Student: How does a nanobody hold a mostly helical surface where greasy side chains lie among polar and charged ones? That is the problem posed by this STAS domain-containing protein.

The target sequence is: MVSDRQSIDVTRQQRVAVVFFRDELDLKDTAEATLALSRALTDTSTAGTLLDLSGLTFADSTQLNVILRAHAEHQDALRPFVLAGPYRSGVARLLEVTGVTDVLDLSDTVEDGIRRVHLLCDTARASAPEDTRH

The starting nanobody is: EVQLVESGGGLVQAGGSLRLSCAASGRTDGIINMGWFRQAPGKERTFVARIRWREGITYYADSVKGRFTISRDNAKNTVYLQMNSLKPEDTAIYYCAALAKISSSRYYLYWGQGTQVTVSS

Predicted starting complex, target first:
């Protein structure tokens, strides 16, 4: 009540849709997190989606499946989806020990994440128009 | 869909041993890794051990290294947690987890219902 800032928010930076997960996220936040990622997915004016976890202090296992679902939806849409740190130690540990680092695209900072989204977007554009590509 | 069923929990005295099992059923051909987490009352769920399904590479939390061993049986789609030298602080609900590829671009983290381990002093 005291804070007007939502633990989940969406904005734009440098033509990237930036979704923030902040503070603590658990089962009751699932719908809001899903909506934010869906809003980012459909923002075709941007090069891709960056999920900024730098403000996240705690997440339970159900939040990982929200992220994994968003990953699948972005892959289906051929849209870059990158996670960004710096990751708080509990969150970094959760990502590593569940093995989701094996399947997700992670960056150490928001700045590196934004560059990564643009790189992935440019690579997809370069490979799209031609029969000379594999 | 992957279903995970844990077994082997119970009451044991400190210094004792237990062996937990987690049988995976359903669409198990996409399993990437399996592992164990635990949750004490009022605490967050914490990592215990993980095994990469194809490679057999294992990872352990520092608090259990040397005491716990994760292993798997490919024929039974089952992972095990051998817990030796149990301490009261190992008391928790133990959850099996599996990260699985369920289609060409979709991944999901499956959880079991948990099995209680209680270590009395």
């Amino acid at each position: 009540m005291v804070s007007d800032r939502q633990s989940i928010d969406v904005t734009r930076q440098q033509r990237v849709a930036v979704v923030f997960f902040r503070d603590e996220l658990d089962l009751k936040d699932t719908a809001e997190a899903t909506l934010a990622l869906s809003r980012a997915l459909t923002d075709t004016s941007t090069a891709g989606t960056l999920l900024d976890l730098s403000g996240l202090t705690f997440a339970d296992s159900t939040q990982l499946n929200v992220i994994l679902r968003a990953h699948a939806e972005h892959q289906d849409a051929l849209r870059p989806f990158v996670l960004a740190g710096p990751y708080r130690s509990g969150v970094a540990r959760l990502l590593e020990v569940t093995g989701v680092t094996d399947v997700l695209d992670l960056s150490d900072t928001v700045e590196d994440g934004i560059r990564r989204v643009h790189l992935l977007c440019d690579t997809a554009r370069a490979s799209a128009p031609e029969d000379t590509r594999h | 869909e992957v279903q995970l069923v844990e077994s082997g929990g119970g009451l044991v005295q400190a210094g004792g041993s237990l062996r937990l099992s987690c049988a995976a059923s359903g669409r198990t051909d996409g399993i990437i890794n399996m592992g164990w987490f635990r949750q004490a009352p009022g605490k967050e769920r914490t990592f215990v051990a993980r095994i990469r399904w194809r490679e057999g590479i294992t990872y352990y939390a520092d608090s259990v290294k040397g005491r716990f061993t994760i292993s798997r049986d490919n024929a039974k789609n089952t992972v095990y947690l051998q817990m030796n030298s149990l301490k009261p602080e190992d008391t928790a609900i133990y959850y099996c987890a599996a990260l699985a590829k369920i289609s060409s671009s979709r991944y999901y983290l499956y959880w079991g219902q948990g099995t209680q381990v209680t270590v009395s002093s």

Tutor: It needs to cover the nonpolar patches while giving nearby polar groups suitable partners. Everything we say about binding is inferred from computed structures, with nothing measured. Numbering runs sequentially along each chain, not by an antibody scheme.

At the start, the binder's CDR3 lies along the target helix running from Ser61 to Asp76, while framework residues Phe37 and Phe47 rest against the target's Val97. Each mutant is compared with its parent, the best design so far.

Student: What happens with tryptophan in place of Asn33 in CDR1, plus glycine in place of Ser105 and glutamate in place of Tyr107 in CDR3?

Tutor: Predicted affinity falls sharply, and no reliable complex emerges. In the parent, Ser105 hydrogen-bonds to the target's Asp76, and Tyr107 lies against its His71 and Val103. Removing a hydroxyl and putting charge beside a valine could both cost something, as could the bulky tryptophan, but their effects cannot be separated.

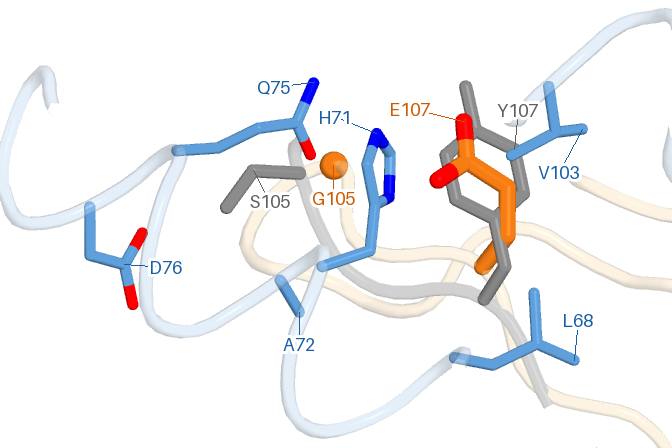
Glutamate in place of Tyr107 and glycine in place of Ser105, with old side chains gray, new ones orange, and target residues including His71, Asp76 and Val103 blue. Each close-up shows one of several predicted models, with close polar atoms joined by dashes; the text follows the consensus of the predictions, so the two can differ.

Student: And tyrosine in place of Ile32 with leucine in place of Asn33, both in CDR1?

Tutor: This mutant is expected to be a much stronger binder and becomes the parent. Ile32 only grazed the target's Val103, whereas tyrosine lies against its Asp102 and hydrogen-bonds to it. Leucine settles on the target's Thr98, which asparagine merely brushed. Either change may contribute, and together they outweigh some contacts lost elsewhere.

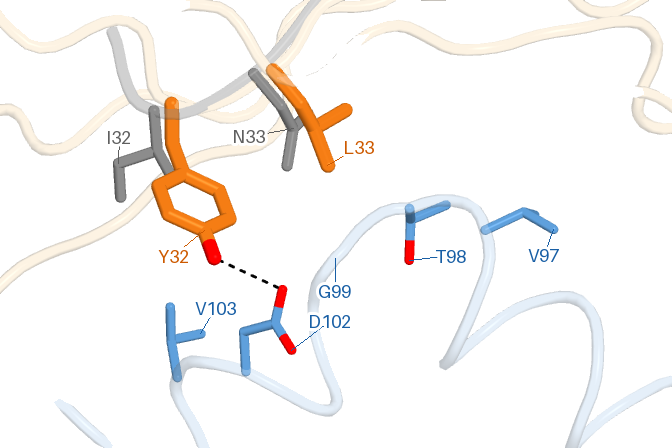
Tyrosine in place of Ile32 and leucine in place of Asn33, near the target's Thr98, Asp102 and Val103.

Student: What about threonine in place of Tyr108 and lysine in place of Leu109, in CDR3?

Tutor: The pair is expected to hurt badly, leaving no trustworthy pose. Tyr108 covered the target's Asn65, while Leu109 nestled against its Leu64 and Thr98 and made a backbone hydrogen bond to Asn65. Burying lysine's charge there seems costly, though the smaller threonine may share the blame.

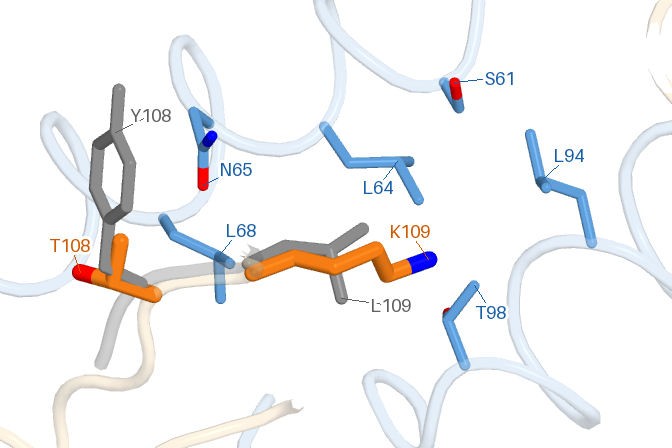
Threonine in place of Tyr108 and lysine in place of Leu109, laid onto the parent's pose beside the target's Leu64, Asn65 and Thr98.

Student: How does glycine in place of Leu33 fare?

Tutor: Predicted affinity is far lower. The contact with the target's Thr98 disappears, and renewed contacts from the binder's Arg50 and Leu99 do not compensate. Glycine probably leaves a gap and may loosen CDR1.

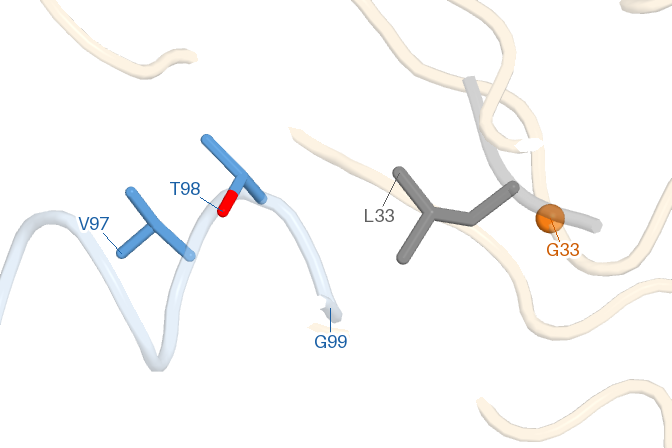
Glycine in place of Leu33, beside the target's Val97, Thr98 and Gly99.

Student: Suppose we put glutamate in place of Tyr108.

Tutor: Predicted affinity rises, and this is the new parent. Glutamate still lies against the target's Asn65 and adds a salt bridge to its Arg69, a plausible source of the gain. Elsewhere, the binder's Trp111 gains a hydrogen bond to the target's Ser61, although some packing on Val97 and Thr98 is lost.

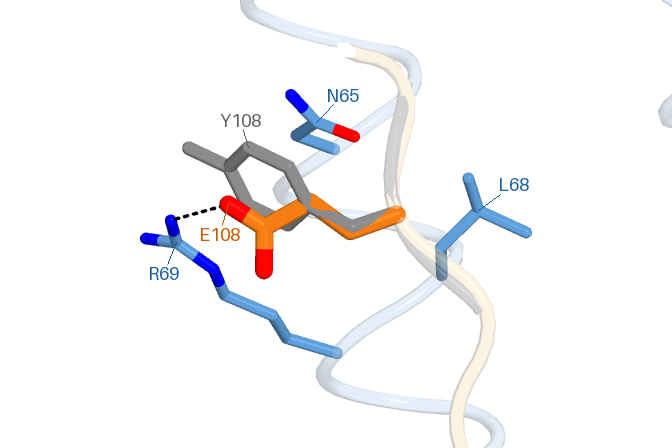
Glutamate in place of Tyr108, with the target's Asn65, Leu68 and Arg69.

Student: What does lysine in place of Arg106 do in CDR3?

Tutor: It is expected to give a weaker binder. Arginine lay against the target's Arg69 and Ala72, while lysine keeps only Ala72. The lost packing may matter more in this parent than the relief from having two positive charges close together.

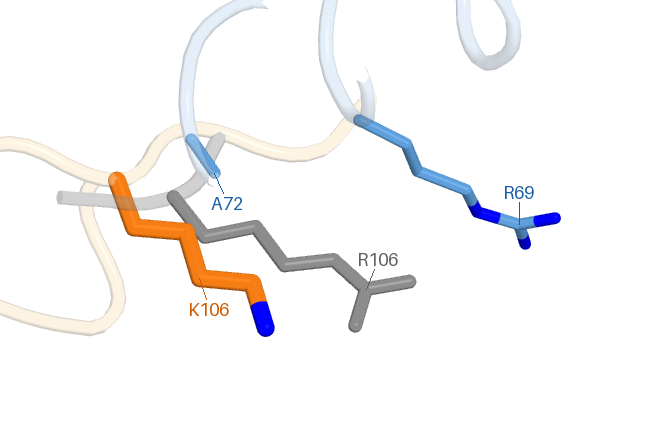
Lysine in place of Arg106, near the target's Arg69 and Ala72.

Student: And aspartate in place of Glu55, in CDR2?

Tutor: Predicted affinity is about the same, so the parent stays. Neither acid makes lasting contact with the target. The salt bridge from the binder's Arg52 to the target's Asp102 drops out, with no evident penalty.

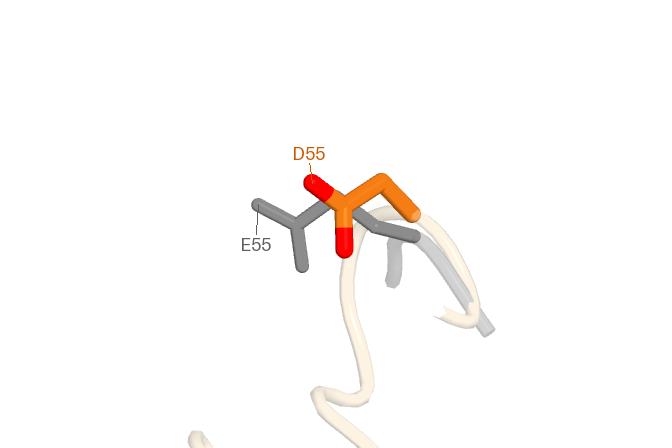
Aspartate in place of Glu55, with no target residue close enough to draw.

Student: What if there is isoleucine in place of both Tyr107 and Leu109?

Tutor: Predicted affinity drops steeply. Ile107 still touches the target's Val103, and Ile109 keeps leucine's contacts while also reaching Leu68. The binder's Tyr32, however, loses its hold on Asp102. Branched side chains may shift how the loops sit, but this mutant cannot tell us which change matters.

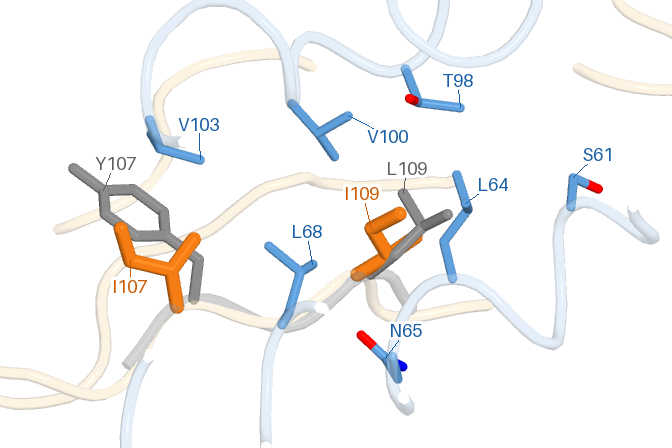
Isoleucine in place of Tyr107 and Leu109, near the target's Leu64, Leu68, Thr98 and Val103.

Student: How about serine in place of Asp29, in CDR1?

Tutor: It is expected neither to help nor to hurt, and is not kept. Neither residue engages the target steadily, so the lost charge probably matters little.

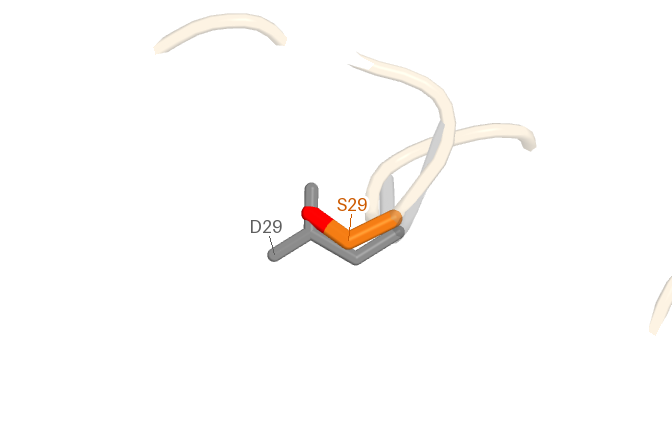
Serine in place of Asp29, with no target residue near enough to show.

Student: What about isoleucine in place of Tyr107 on its own?

Tutor: That is expected to be a far weaker binder, so this change could account for the double isoleucine result by itself. Contact with the target's Val103 remains, while the binder's Trp111 loses its hydrogen bond to Ser61. The contacts hardly explain so large a drop; perhaps the broad ring supports CDR3's shape.

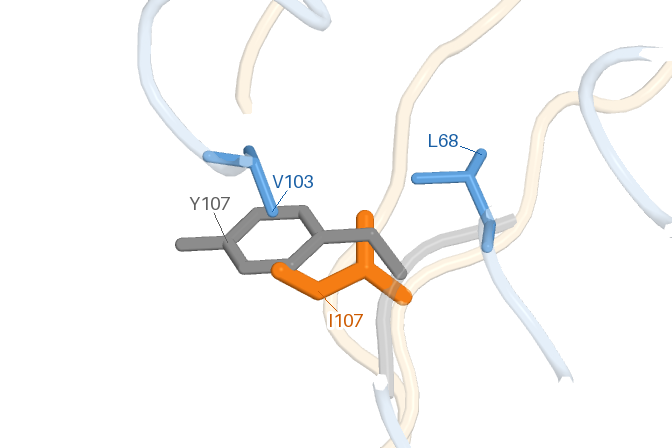
Isoleucine in place of Tyr107, beside the target's Leu68 and Val103.

Student: And lysine in place of Tyr59, in CDR2?

Tutor: Predicted affinity holds roughly level, and tyrosine stays. A hydrogen bond to the target's Arg93 gives way to a salt bridge with its Glu96, while the binder's Arg50 loses its bond to the Glu96 backbone. It looks like an even trade.

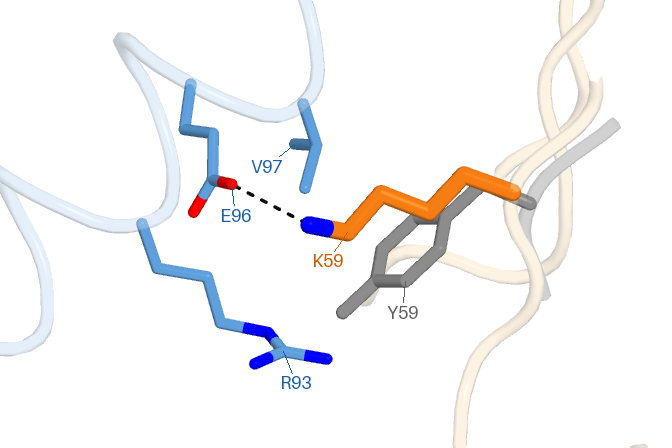
Lysine in place of Tyr59, with the target's Arg93, Glu96 and Val97.

Student: What follows from leucine in place of Tyr32 with valine in place of Leu109?

Tutor: Together they are expected to hurt greatly. Leucine has no hydroxyl to offer the target's Asp102 and loses steady contact. Valine keeps the backbone bond to Asn65 but seems too short to reach Leu64 and Thr98. Either loss could be responsible.

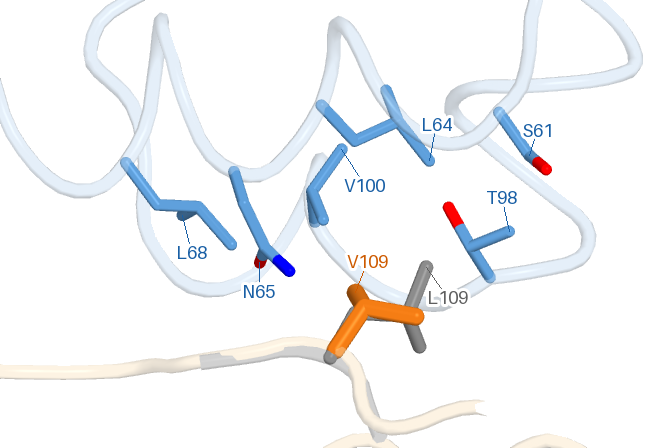
Valine in place of Leu109, near the target's Leu64, Asn65 and Thr98.

Student: How does tyrosine in place of Ser105 compare?

Tutor: Predicted affinity is essentially unchanged, so serine remains. The ring spreads over the target's Ala72, Gln75 and Asp76 but gives up serine's hydrogen bond to Asp76. Broader packing may simply offset that loss.

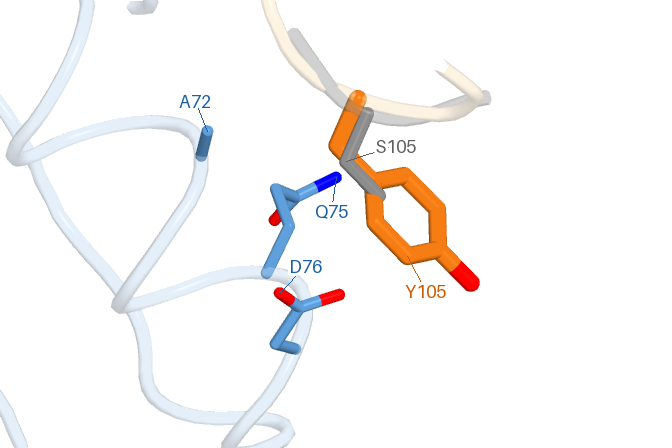
Tyrosine in place of Ser105, beside the target's Ala72, Gln75 and Asp76.

Student: And tryptophan in place of Arg52, in CDR2?

Tutor: Predicted affinity is much lower, with no dependable pose. Tryptophan cannot reproduce arginine's salt bridge to the target's Asp102. Since that bridge vanished harmlessly in the Asp55 mutant, the rigid ring's bulk may also be at fault.

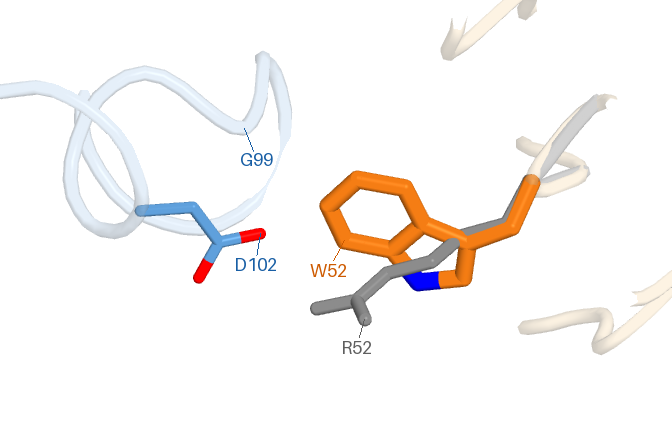
Tryptophan in place of Arg52, laid onto the parent's pose near the target's Gly99 and Asp102.

Student: Consider lysine in place of Arg52, arginine in place of Tyr107 and aspartate in place of Glu108.

Tutor: This mutant is expected to bind far more weakly, and its placement is uncertain. Lysine and aspartate preserve charge but may fall short of the target's Asp102 and Arg69, respectively. Arginine brings charge to where tyrosine met Val103. No single change can be blamed.

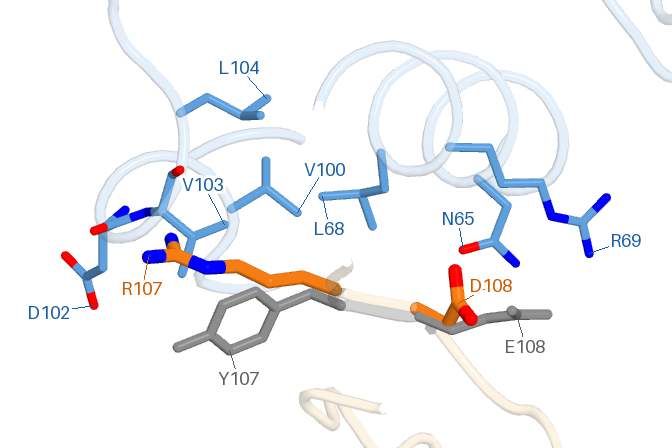
Arginine in place of Tyr107 and aspartate in place of Glu108, laid onto the parent's pose near the target's Asn65, Arg69 and Val103.

Student: What about isoleucine in place of Leu33, arginine in place of Tyr59 and glutamate in place of Leu109?

Tutor: Predicted affinity plunges, and no convincing complex forms. Glutamate would bring charge against the target's Leu64, and arginine would face its Arg93, formerly tyrosine's hydrogen-bond partner. Both look unfavorable, though neither is tested apart from the other or from the isoleucine.

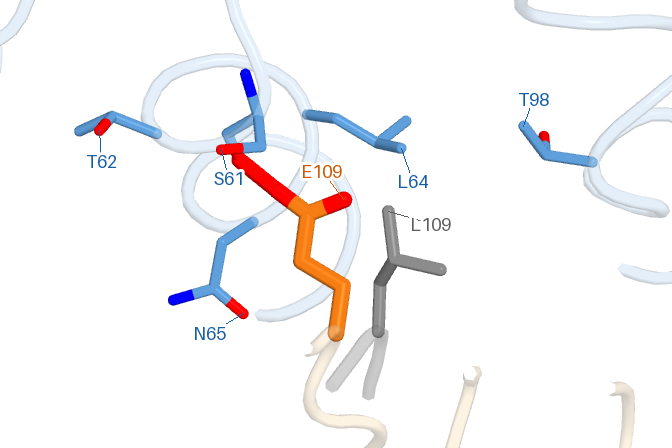
Glutamate in place of Leu109, near the target's Leu64, Asn65 and Thr98.

Student: And asparagine in place of Leu33, restoring the starting residue?

Tutor: It is expected to hurt. Leucine only brushes the target's Val97, Thr98 and Gly99 in this parent, and asparagine adds a hydrogen bond to the Thr98 backbone. But the binder's Tyr59 loses Arg93 and its Leu99 loses Gly99. As the glycine mutant also suggests, nonpolar bulk here may help seat the surrounding residues.

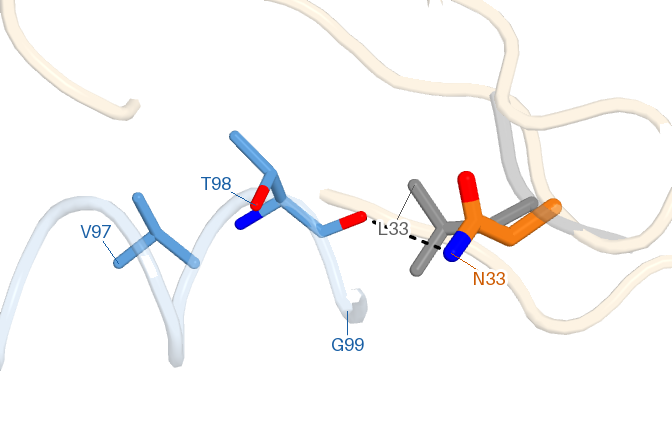
Asparagine in place of Leu33, beside the target's Val97, Thr98 and Gly99.

Student: What happens with arginine in place of Lys101, lysine in place of Arg106 and phenylalanine in place of Glu108, all in CDR3?

Tutor: Predicted affinity is higher, and all three are carried forward. Position 101 makes no steady contact either way. Phenylalanine trades glutamate's salt bridge and Asn65 contact for packing on the target's Arg69. Lys106 leaves Arg69, keeps Ala72 and forms a salt bridge with Asp76. Lysine alone was unfavorable, so perhaps it works once the ring covers Arg69, but the credit belongs to the combination.

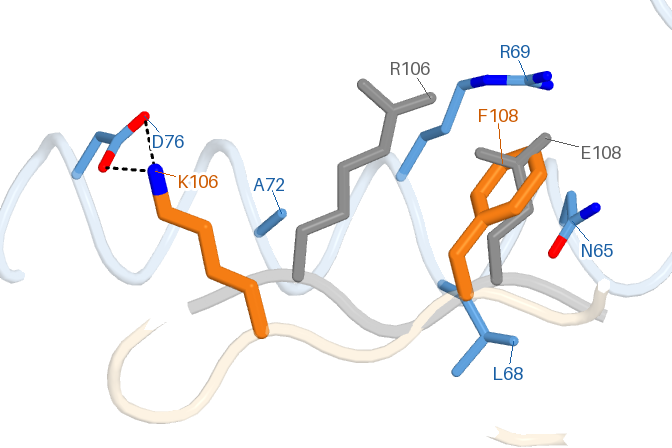
Phenylalanine in place of Glu108 and lysine in place of Arg106, with the target's Arg69, Ala72 and Asp76.

Student: Which design is best overall?

Tutor: That last mutant, which is expected to be a much stronger binder than the start and has a confidently predicted interface. It carries the new residues Tyr32, Leu33, Arg101, Lys106 and Phe108.

Its sequence is: EVQLVESGGGLVQAGGSLRLSCAASGRTDGIYLMGWFRQAPGKERTFVARIRWREGITYYADSVKGRFTISRDNAKNTVYLQMNSLKPEDTAIYYCAALARISSSKYFLYWGQGTQVTVSS

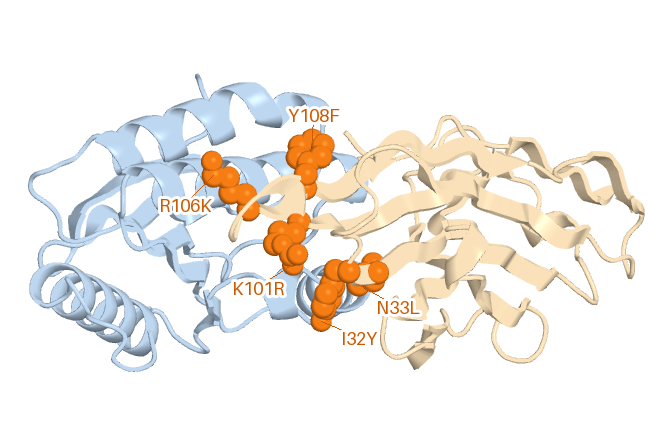
The whole final complex, with the target pale blue, the binder pale orange and side chains that differ from the start as orange spheres.

Student: So what does this target want from a binder?

Tutor: The predictions favor nonpolar cover with polar partners around it. On the binder, that means leucine at 33 by the target's Thr98, leucine at 109 against Leu64 with its backbone bonded to Asn65, and tyrosine at 107 on Val103. The target's Asp102 is well served by Tyr32 and Arg52, while framework aromatics cover Ser61 and Val97.

The target's Arg69 accepts either glutamate at binder position 108, alongside Arg106, or phenylalanine, alongside a Lys106 that reaches Asp76. Positions 29, 55, 59 and 105 tolerate the alternatives tried.

The predictions argue against glycine or asparagine at 33, tryptophan at 52 and isoleucine at 107. Charge at 107 or 109 and a shorter side chain at 109 also look risky, though that evidence comes only from combined changes.